# Side-chain changes in a minibinder against an Alcaligenaceae thioesterase

The target is a thioesterase from Alcaligenaceae, or possibly one domain of it.

Target sequence: MDRPVAMQAFNNAIETEKPDFETFFLARFLDLRFAYPENTCVVTFELKDFMFNPQGSLHGGIIATALDISMGHLLKHVQGPGTTLEMKTQYVKAARQGTVTCKGEFTRRGRTVSFLKSTMVDDQDQVIAFATATWMQLKSAS

Starting binder: HSDEEYDDEELVRDILDDGDDDGDEGLERAERLLDLLDRPKPLLSGEQAADAERFMRYLREGIREARRRRRHQ

Predicted starting complex, target first:
């Protein structure tokens, strides 16, 4: 592991984090970038070796985390925060370098329950992984 | 169809119809969603618990009606 890179990521996160969407510690530590084009949420980040499994590719847990974040941020952006009730992830291809992008989308958008999906691609637009999930609104009045 | 948001009853109906009311798939999806929501949720707020109960009432009624129609066909 490149310790200076990991330390810089940690120090930046600790110095800039706020307990809120886009800015919470994990988002800062992974250096996630957010955009919301056309009823989607696009989450982009550069791979760092501290994100890798022992085989030297992006850890499946971090893949799932980024997919979940893209769906949750889309939901919050459109109609307010919710919680993941279930998520199913399919892993297609290892990723070892460069930039990856998750695109969160609604499958069905409901007042209380929504169905969402997200796909992670590399910078050659090859699919790394995808997920489907069921989300519940944290509150119905806001 | 460009509908932006379903209310609870509309979503349940849409799940059960699954575009053409094809019998088993819509019912199985609704039953799985009911099972998911009916799990113990000790960390949910009172408002979330009330919302889940309301949604489950629509699911239970829709599932009962779908099962009745299948028995009478």
């Amino acid at each position: 592991m490149d310790r200076p890179v990991a330390m810089q990521a940690f120090n930046n996160a600790i110095e800039t984090e706020k307990p809120d969407f886009e800015t919470f510690f994990l988002a800062r530590f992974l250096d996630l970038r957010f955009a919301y084009p056309e009823n989607t949420c696009v989450v982009t980040f550069e791979l760092k070796d501290f994100m890798f499994n022992p085989q030297g590719s992006l850890h499946g847990g971090i893949i799932a985390t980024a997919l979940d974040i893209s769906m949750g941020h889309l939901l919050k952006h459109v109609q307010g925060p919710g919680t993941t009730l279930e998520m199913k992830t399919q892993y297609v291809k290892a990723a070892r370098q460069g930039t990856v992008t998750c695109k969160g989308e609604f499958t069905r958008r409901g007042r209380t329950v929504s169905f969402l999906k997200s796909t992670m691609v590399d910078d050659q637009d090859q699919v790394i992984a995808f997920a489907t999930a069921t989300w519940m609104q944290l509150k119905s009045a806001s | 169809h460009s509908d932006e948001e379903y209310d609870d009853e509309e979503l349940v109906r849409d799940i059960l119809d699954d575009g053409d009311d094809d019998g088993d798939e819509g019912l199985e999806r609704a039953e799985r969603l009911l099972d998911l929501l009916d799990r113990p949720k000790p960390l949910l707020s009172g408002e979330q618990a009330a919302d889940a109960e309301r949604f489950m009432r629509y699911l239970r009624e829709g599932i009962r009606e779908a099962r009745r129609r299948r028995r009478h066909q």

The site spans target strands bearing Leu85, Arg108, Val113, Phe115 and Met136, the Arg109–Arg111 loop and the tail from Leu138 onward. The binder has 73 residues, arranged as three helices and their loops. Apart from the target's Asn39, every residue named below with a number up to 73 is the binder's.

All structures and outcomes are computational, coming from prediction and not from an assay. Each trial is compared with the working design, the best so far.

## Trial 1: phenylalanine in place of Leu11

Leu11, in helix 1, rests on target Arg108 and Val113. Relative to the working design, the change leaves the predicted association essentially unaltered and is not kept. The ring reaches further, to Arg109, Gly110, Ser114 and Phe115, but wider contact alone brings no evident gain.

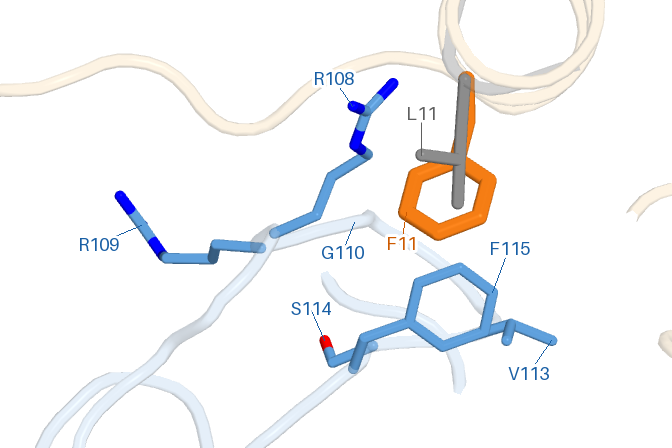
Phenylalanine in place of Leu11 beside target Arg108–Gly110 and Val113–Phe115, with the old side chain gray, the new one orange and target residues blue. Dashes in these pictures mark polar contacts in a single prediction; the text follows the consensus of the predictions, so the two can differ.

## Trial 2: valine in place of Pro40

Pro40, in helix 2, has no stable contact with the target. Valine makes predicted binding stronger and enters the working design. It only grazes target Leu85, while elsewhere Asp3 gains a hydrogen bond to target Asn39 and Asp14 settles against Arg108. Removing proline may let the helix seat better.

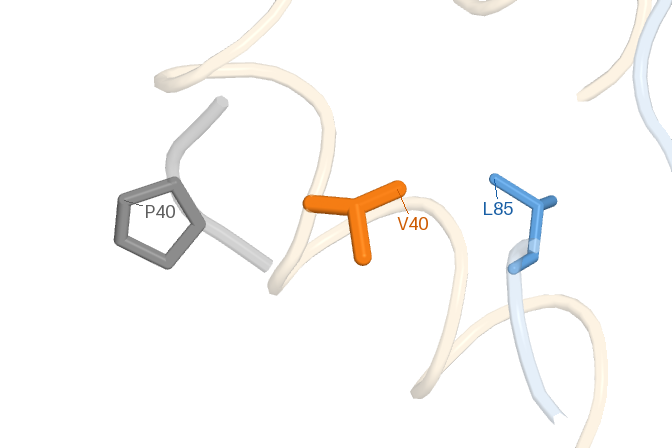
Valine in place of Pro40 near target Leu85, with the old binder overlaid on the new pose.

## Trial 3: arginine in place of Leu11, serine in place of Asp14, methionine in place of Ile15

Leu11 contacts target Arg108, Val113 and Phe115, Asp14 forms a salt bridge with Arg108, and Ile15 lies on Phe115. The predicted effect is strongly unfavorable, and the set is discarded. Met15 retains Phe115, but Arg11 leaves the hydrophobic residues and sits by Arg108 just as the salt bridge disappears. Charge repulsion plausibly contributes.

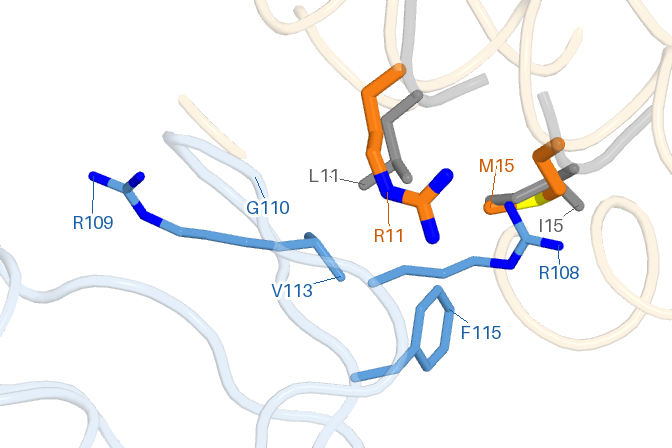
Arginine in place of Leu11 and methionine in place of Ile15, with target Arg108, Val113 and Phe115.

## Trial 4: asparagine in place of Asp3, leucine in place of Glu5, phenylalanine in place of Leu11

Asp3 hydrogen-bonds to target Asn39 and Arg109, Glu5 pairs with Arg109 and touches Arg111, and Leu11 lies as before. With these changes the complex is expected to be more stable, and all three are carried forward. Asn3 keeps its hydrogen bonds, Leu5 trades the salt bridge for packing along Arg109–Arg111, and Phe11 spreads as in trial 1. Arginine's aliphatic stem can support nonpolar packing, which may explain the gain, although no single change can be credited.

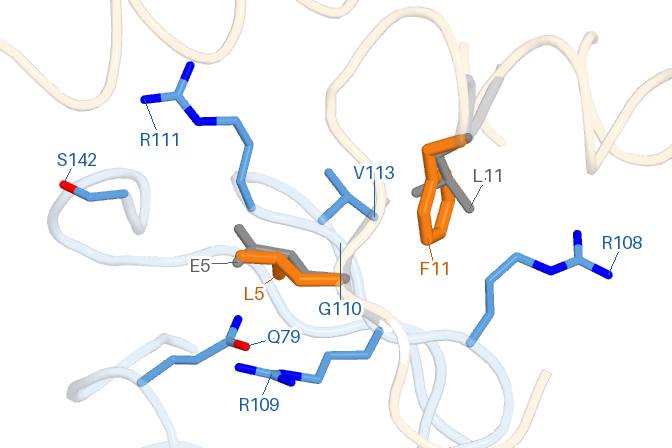
Phenylalanine in place of Leu11 and leucine in place of Glu5, with target Arg108–Arg111 and Val113.

## Trial 5: glutamate in place of Tyr6, aspartate in place of Arg32, tyrosine in place of Leu44, tryptophan in place of Glu47

Tyr6 lies on target Arg108 and makes backbone hydrogen bonds with Arg109 and Arg111. Leu44 touches Met136, Glu47 touches Lys139, and Arg32 has no lasting partner. The set weakens the predicted association and is dropped. Glu6 keeps the backbone bonds and adds a salt bridge to Arg108, Tyr44 retains Met136, Trp47 brushes Leu138, and Asp32 stays free. Leu36 loses target Thr134, but the contacts identify no clear cause.

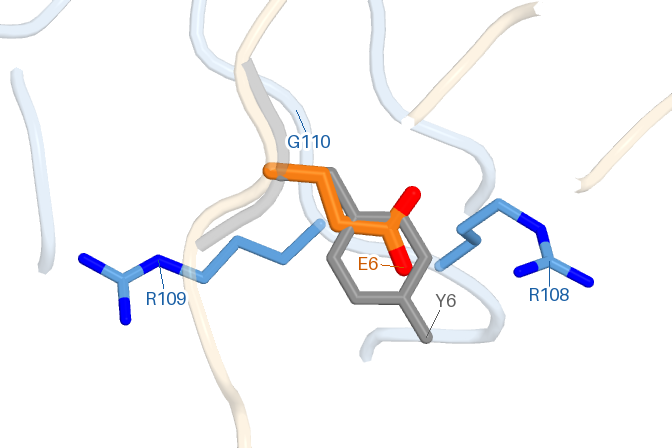
Glutamate in place of Tyr6, with target Arg108–Gly110.

## Trial 6: tryptophan in place of Asp8, leucine in place of Arg32, methionine in place of Leu37

Asp8 hydrogen-bonds to target Thr112, Leu37 grazes Leu85 and Met136, and Arg32 is free. The changes make predicted binding much weaker and are discarded. The complex cannot be modelled with confidence, so new contacts are unknown. Replacing a small hydrogen-bond acceptor with a bulky ring is one possible cause.

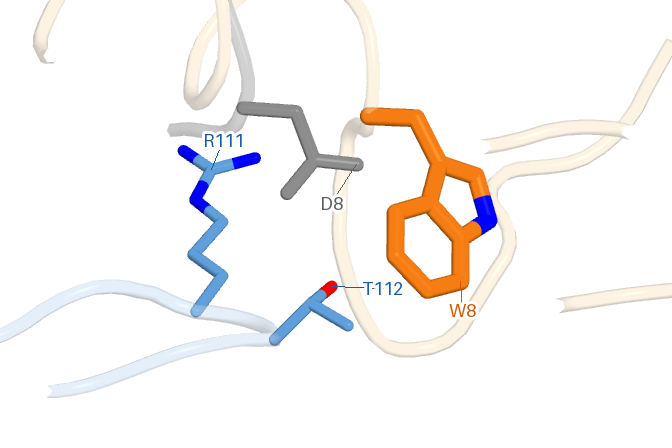
Tryptophan in place of Asp8, with target Arg111 and Thr112.

## Trial 7: valine in place of Glu4

Glu4, in the N-terminal loop, only skims target Arg109. The change has no appreciable predicted effect and is not kept. Valine is equally peripheral, suggesting that the charge here matters little.

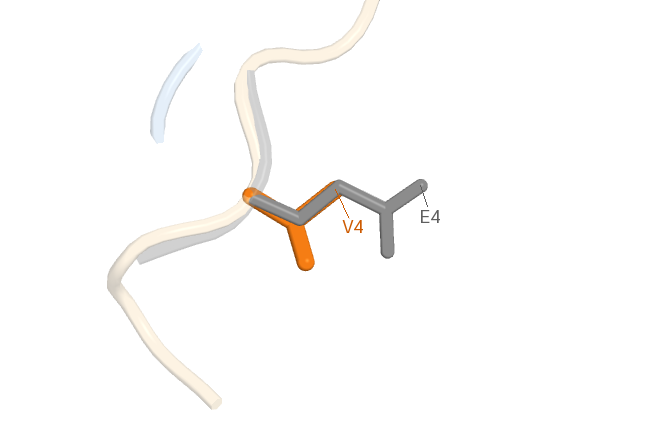
Valine in place of Glu4, with no target residue close enough to draw.

## Trial 8: tyrosine in place of Leu5, lysine in place of Ile15, leucine in place of Arg29, lysine in place of Glu47

Leu5 covers target Arg109–Arg111, Ile15 meets Phe115, Arg29 sits near the like-charged Arg108, and Glu47 touches Lys139. With these changes the complex is expected to be far less stable, and none is retained. Tyr5 preserves the loop contacts and Leu29 has no partner. Lys15 abandons Phe115 for Arg108 while Lys47 approaches Arg111, so repulsion and lost hydrophobic packing are likely contributors.

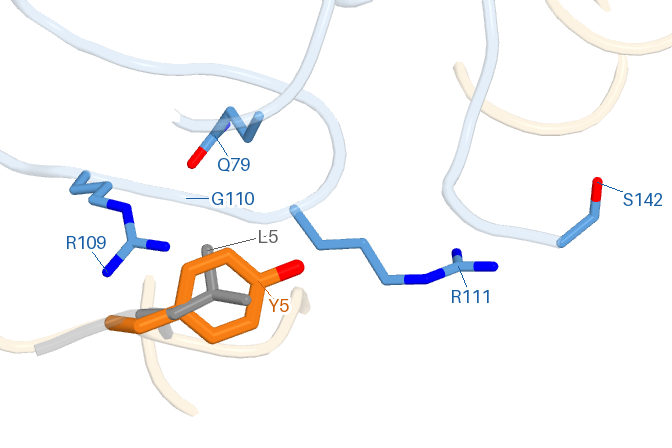
Tyrosine in place of Leu5, with target Gln79, Arg109–Arg111 and Ser142.

## Trial 9: phenylalanine in place of Asp51

Asp51, in helix 3, hydrogen-bonds to target Ser140, including its backbone. Relative to the working design, phenylalanine weakens the predicted association and is dropped. The ring lies along Gln137–Ser140 but cannot make those bonds, and Glu47 loses Lys139. Polar anchoring appears to suit this tail better than added bulk.

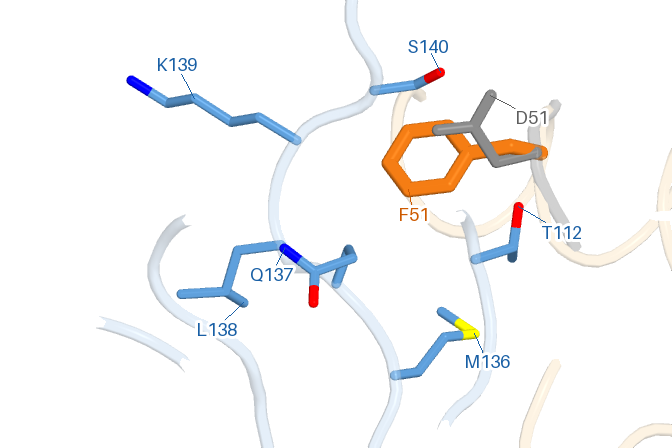
Phenylalanine in place of Asp51, with target Thr112 and Met136–Ser140.

## Trial 10: alanine in place of Glu47

Glu47, in helix 3, rests against target Lys139. Alanine makes predicted binding essentially no different and is not kept. It has no persistent contact, so the one with Lys139 seems dispensable.

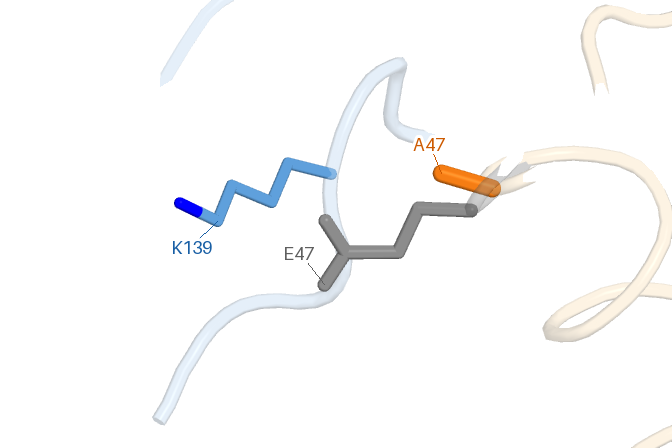
Alanine in place of Glu47, with target Lys139.

## Trial 11: glutamine in place of Glu4

Glu4 lies at the fringe of target Arg109. The predicted effect is negligible, and the working design stands. Glutamine remains just as marginal, consistent with trial 7.

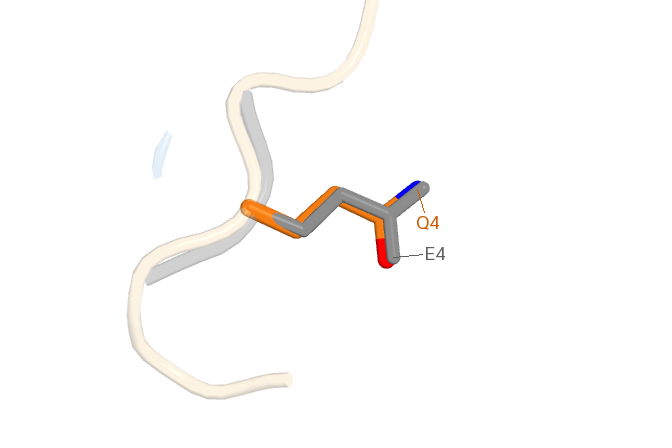
Glutamine in place of Glu4, with no target residue within drawing range.

## Trial 12: phenylalanine in place of Arg29, methionine in place of Leu37, isoleucine in place of Val40

In helix 2, Arg29 neighbors target Arg108, Leu37 skims Leu85 and Met136, and Val40 now rests on Leu85. With these changes the complex is expected to be much less stable, and they are discarded. Phe29 reaches Phe115, Met37 reaches Val113, and Ile40 keeps Leu85. However, Leu33 loses Val113 and Leu36 loses Thr134, suggesting that the new side chains disturb the helix's fit.

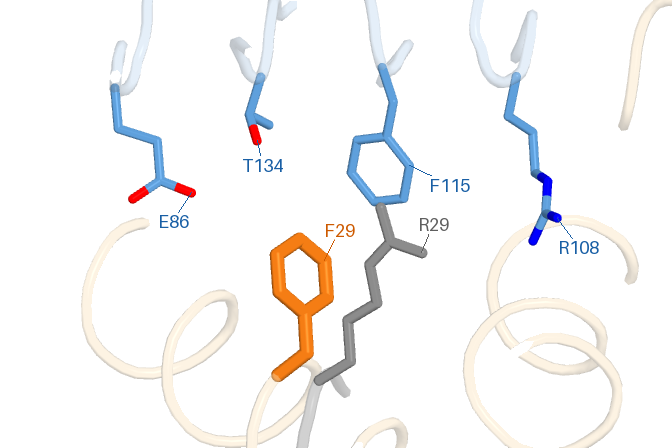
Phenylalanine in place of Arg29, with target Glu86, Arg108, Phe115 and Thr134.

## Trial 13: methionine in place of Ile15, phenylalanine in place of Leu33, tryptophan in place of Ala52

Ile15 contacts target Phe115, Leu33 contacts Val113 and Phe115, and Ala52 contacts Met136. The set greatly weakens the predicted association and is dropped. Met15 keeps Phe115, Phe33 shifts toward Leu85 and Thr134, and Trp52 adds Leu85. Leu36 loses Thr134, and Leu44 and Gln48 lose Met136, as might follow from overfilling the hydrophobic center.

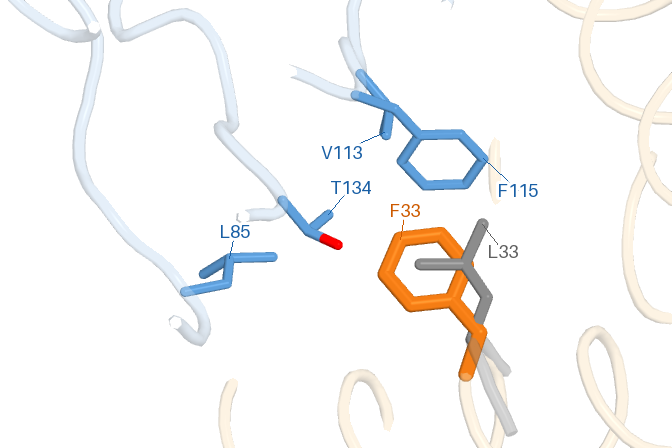
Phenylalanine in place of Leu33, with target Leu85, Val113, Phe115 and Thr134.

## Trial 14: proline in place of Leu5

Leu5 lies along target Arg109–Arg111. Proline leaves predicted binding about the same and is not kept. It covers the same stretch, so a compact nonpolar side chain apparently suffices, even though Asn3 and Glu47 lose some packing.

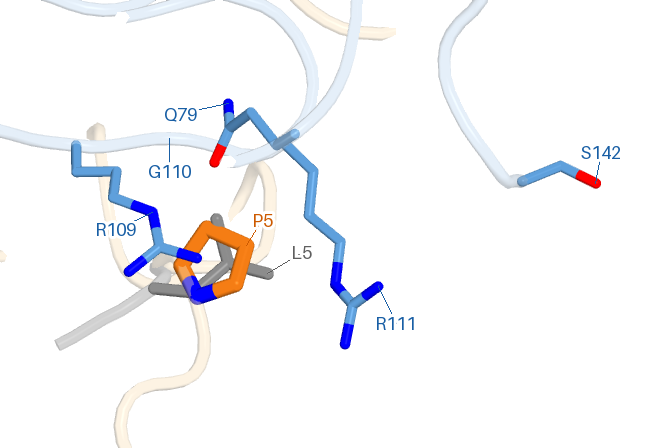
Proline in place of Leu5, with target Gln79, Arg109–Arg111 and Ser142.

## Trial 15: asparagine in place of Asp8, tyrosine in place of Phe11, threonine in place of Asp18, lysine in place of Arg54

Asp8 hydrogen-bonds to target Thr112, Phe11 spans Arg108–Gly110 and Val113–Phe115, and Asp18 forms a salt bridge with Arg108. Arg54, near Arg111, bonds to Thr112 and Ser140. The predicted effect is strongly unfavorable, and the set is discarded. Asn8 and Thr18 disengage, Lys54 keeps only its proximity to Arg111, and Tyr11 bonds to the backbone of Gly110 and Val113 but leaves Phe115. These chemically modest changes probably remove too many anchors together.

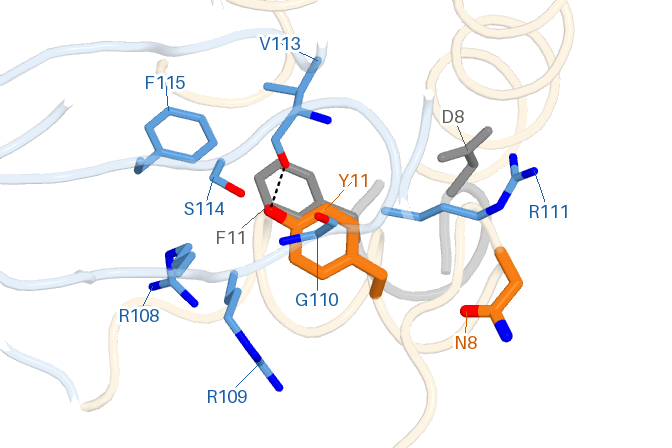
Tyrosine in place of Phe11 and asparagine in place of Asp8, with target Arg108–Arg111 and Val113–Phe115.

## Trial 16: glutamine in place of Glu4, phenylalanine in place of Leu5, phenylalanine in place of Gln48, methionine in place of Arg54

Glu4 and Leu5 flank the target's arginine loop. Gln48 touches Met136 and Leu138 and bonds to the Gln137 backbone, while Arg54 bonds to Thr112 and Ser140. With these changes the complex is expected to be less stable, and none is retained. Gln4 and Phe5 preserve their positions' contacts, but Phe48 shifts to Leu138 and Lys139, and Met54 disengages. Lost hydrogen bonds to the tail are a likely cause, as in trial 9.

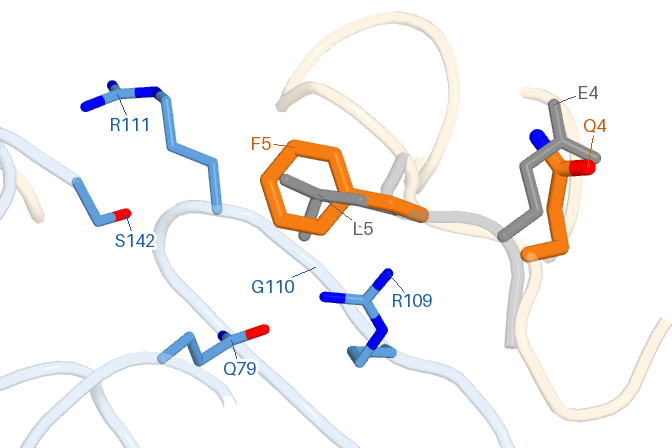
Phenylalanine in place of Leu5 and glutamine in place of Glu4, with target Gln79, Arg109–Arg111 and Ser142.

## Trial 17: phenylalanine in place of Tyr6

Tyr6 leans on target Arg108 and pairs with the backbone of Arg109 and Arg111. The change does not appreciably alter the predicted association and is not kept. Phe6 loses Arg108 but preserves the backbone pairing, suggesting that the side-chain contact is expendable.

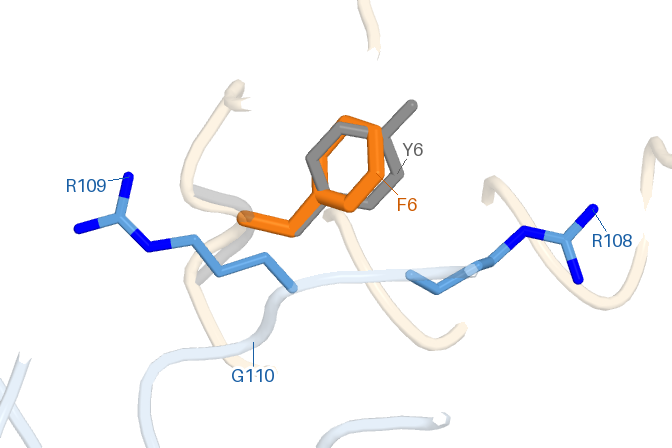
Phenylalanine in place of Tyr6, with target Arg108–Gly110.

## Trial 18: serine in place of Tyr6, histidine in place of Arg29, glycine in place of Glu47, histidine in place of Gln48

Tyr6 pairs with the target's arginine loop, Arg29 neighbors Arg108, Glu47 touches Lys139, and Gln48 holds Met136–Leu138. The changes make predicted binding much weaker and are dropped. His29 reaches Phe115, Gly47 grazes Lys139, and His48 moves its backbone bond to Lys139. Ser6 loses the pairing altogether, and Asn3 and Leu5 let go of Arg109, so loosening of the N-terminal loop may account for much of the decline.

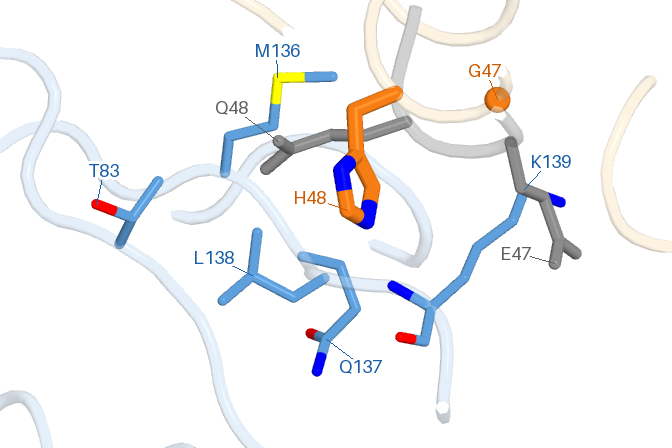
Histidine in place of Gln48 and glycine in place of Glu47, with target Thr83 and Met136–Lys139.

## Trial 19: valine in place of Glu4, leucine in place of Tyr6, serine in place of Asp14, arginine in place of Asp35

Glu4 skims target Arg109, Tyr6 touches Arg108 and pairs with the loop backbone, Asp14 forms a salt bridge with Arg108, and Asp35 has no regular partner. The predicted effect is favorable, and all four changes are kept. Leu6 preserves the pairing, Val4 and Ser14 make only glancing contact, and Arg35 stays free. Ser2 newly meets target Thr107, but the contacts do not clearly explain the gain. Losing the Asp14 salt bridge is evidently tolerable here, perhaps because Asp18 still engages Arg108.

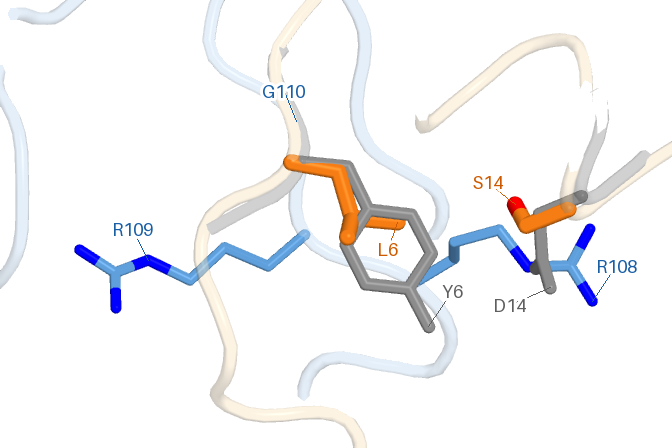
Leucine in place of Tyr6 and serine in place of Asp14, with target Arg108–Gly110.

## The final design and what the target favors

The best design combines the changes of trials 2, 4 and 19. Its predicted binding is far stronger than that of the starting binder, and its interface is modelled with confidence.

Final binder: HSNVLLDDEEFVRSILDDGDDDGDEGLERAERLLRLLDRVKPLLSGEQAADAERFMRYLREGIREARRRRRHQ

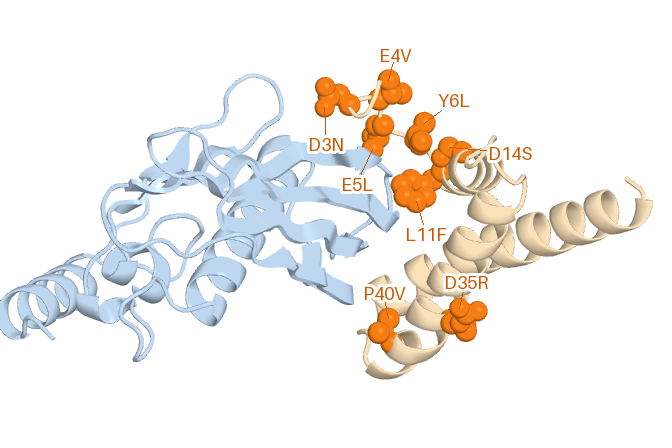
The final complex, with the target pale blue, the binder pale orange and side chains that differ from the start shown as orange spheres.

At the target's Arg109–Arg111 loop, the predictions favor backbone pairing through binder position 6, where tyrosine, phenylalanine and leucine all serve, with leucine or proline at position 5. On the strands, they favor a close hydrophobic fit: Phe11, Ile15 and Leu33 around target Phe115, Phe55 on Val113, Leu36 and Val40 on Leu85, and Leu44 and the small Ala52 on Met136.

Polar side chains border this center: Asp8 at target Thr112, Asp18 at Arg108, and Gln48, Asp51 and Arg54 along the Gln137–Ser140 segment. Of these, only Asp51 is tested alone. Position 4 tolerates varied side chains, and position 47 tolerates alanine.

The predictions disfavor exchanging those hydrogen-bonding residues for hydrophobic ones. Combined changes also suggest avoiding positive charge at positions 11 and 15, near target Arg108, and large rings at positions 33 and 52. Although Arg29 sits near a like charge, every set that replaces it is predicted to bind much more weakly, so nothing here supports removing it.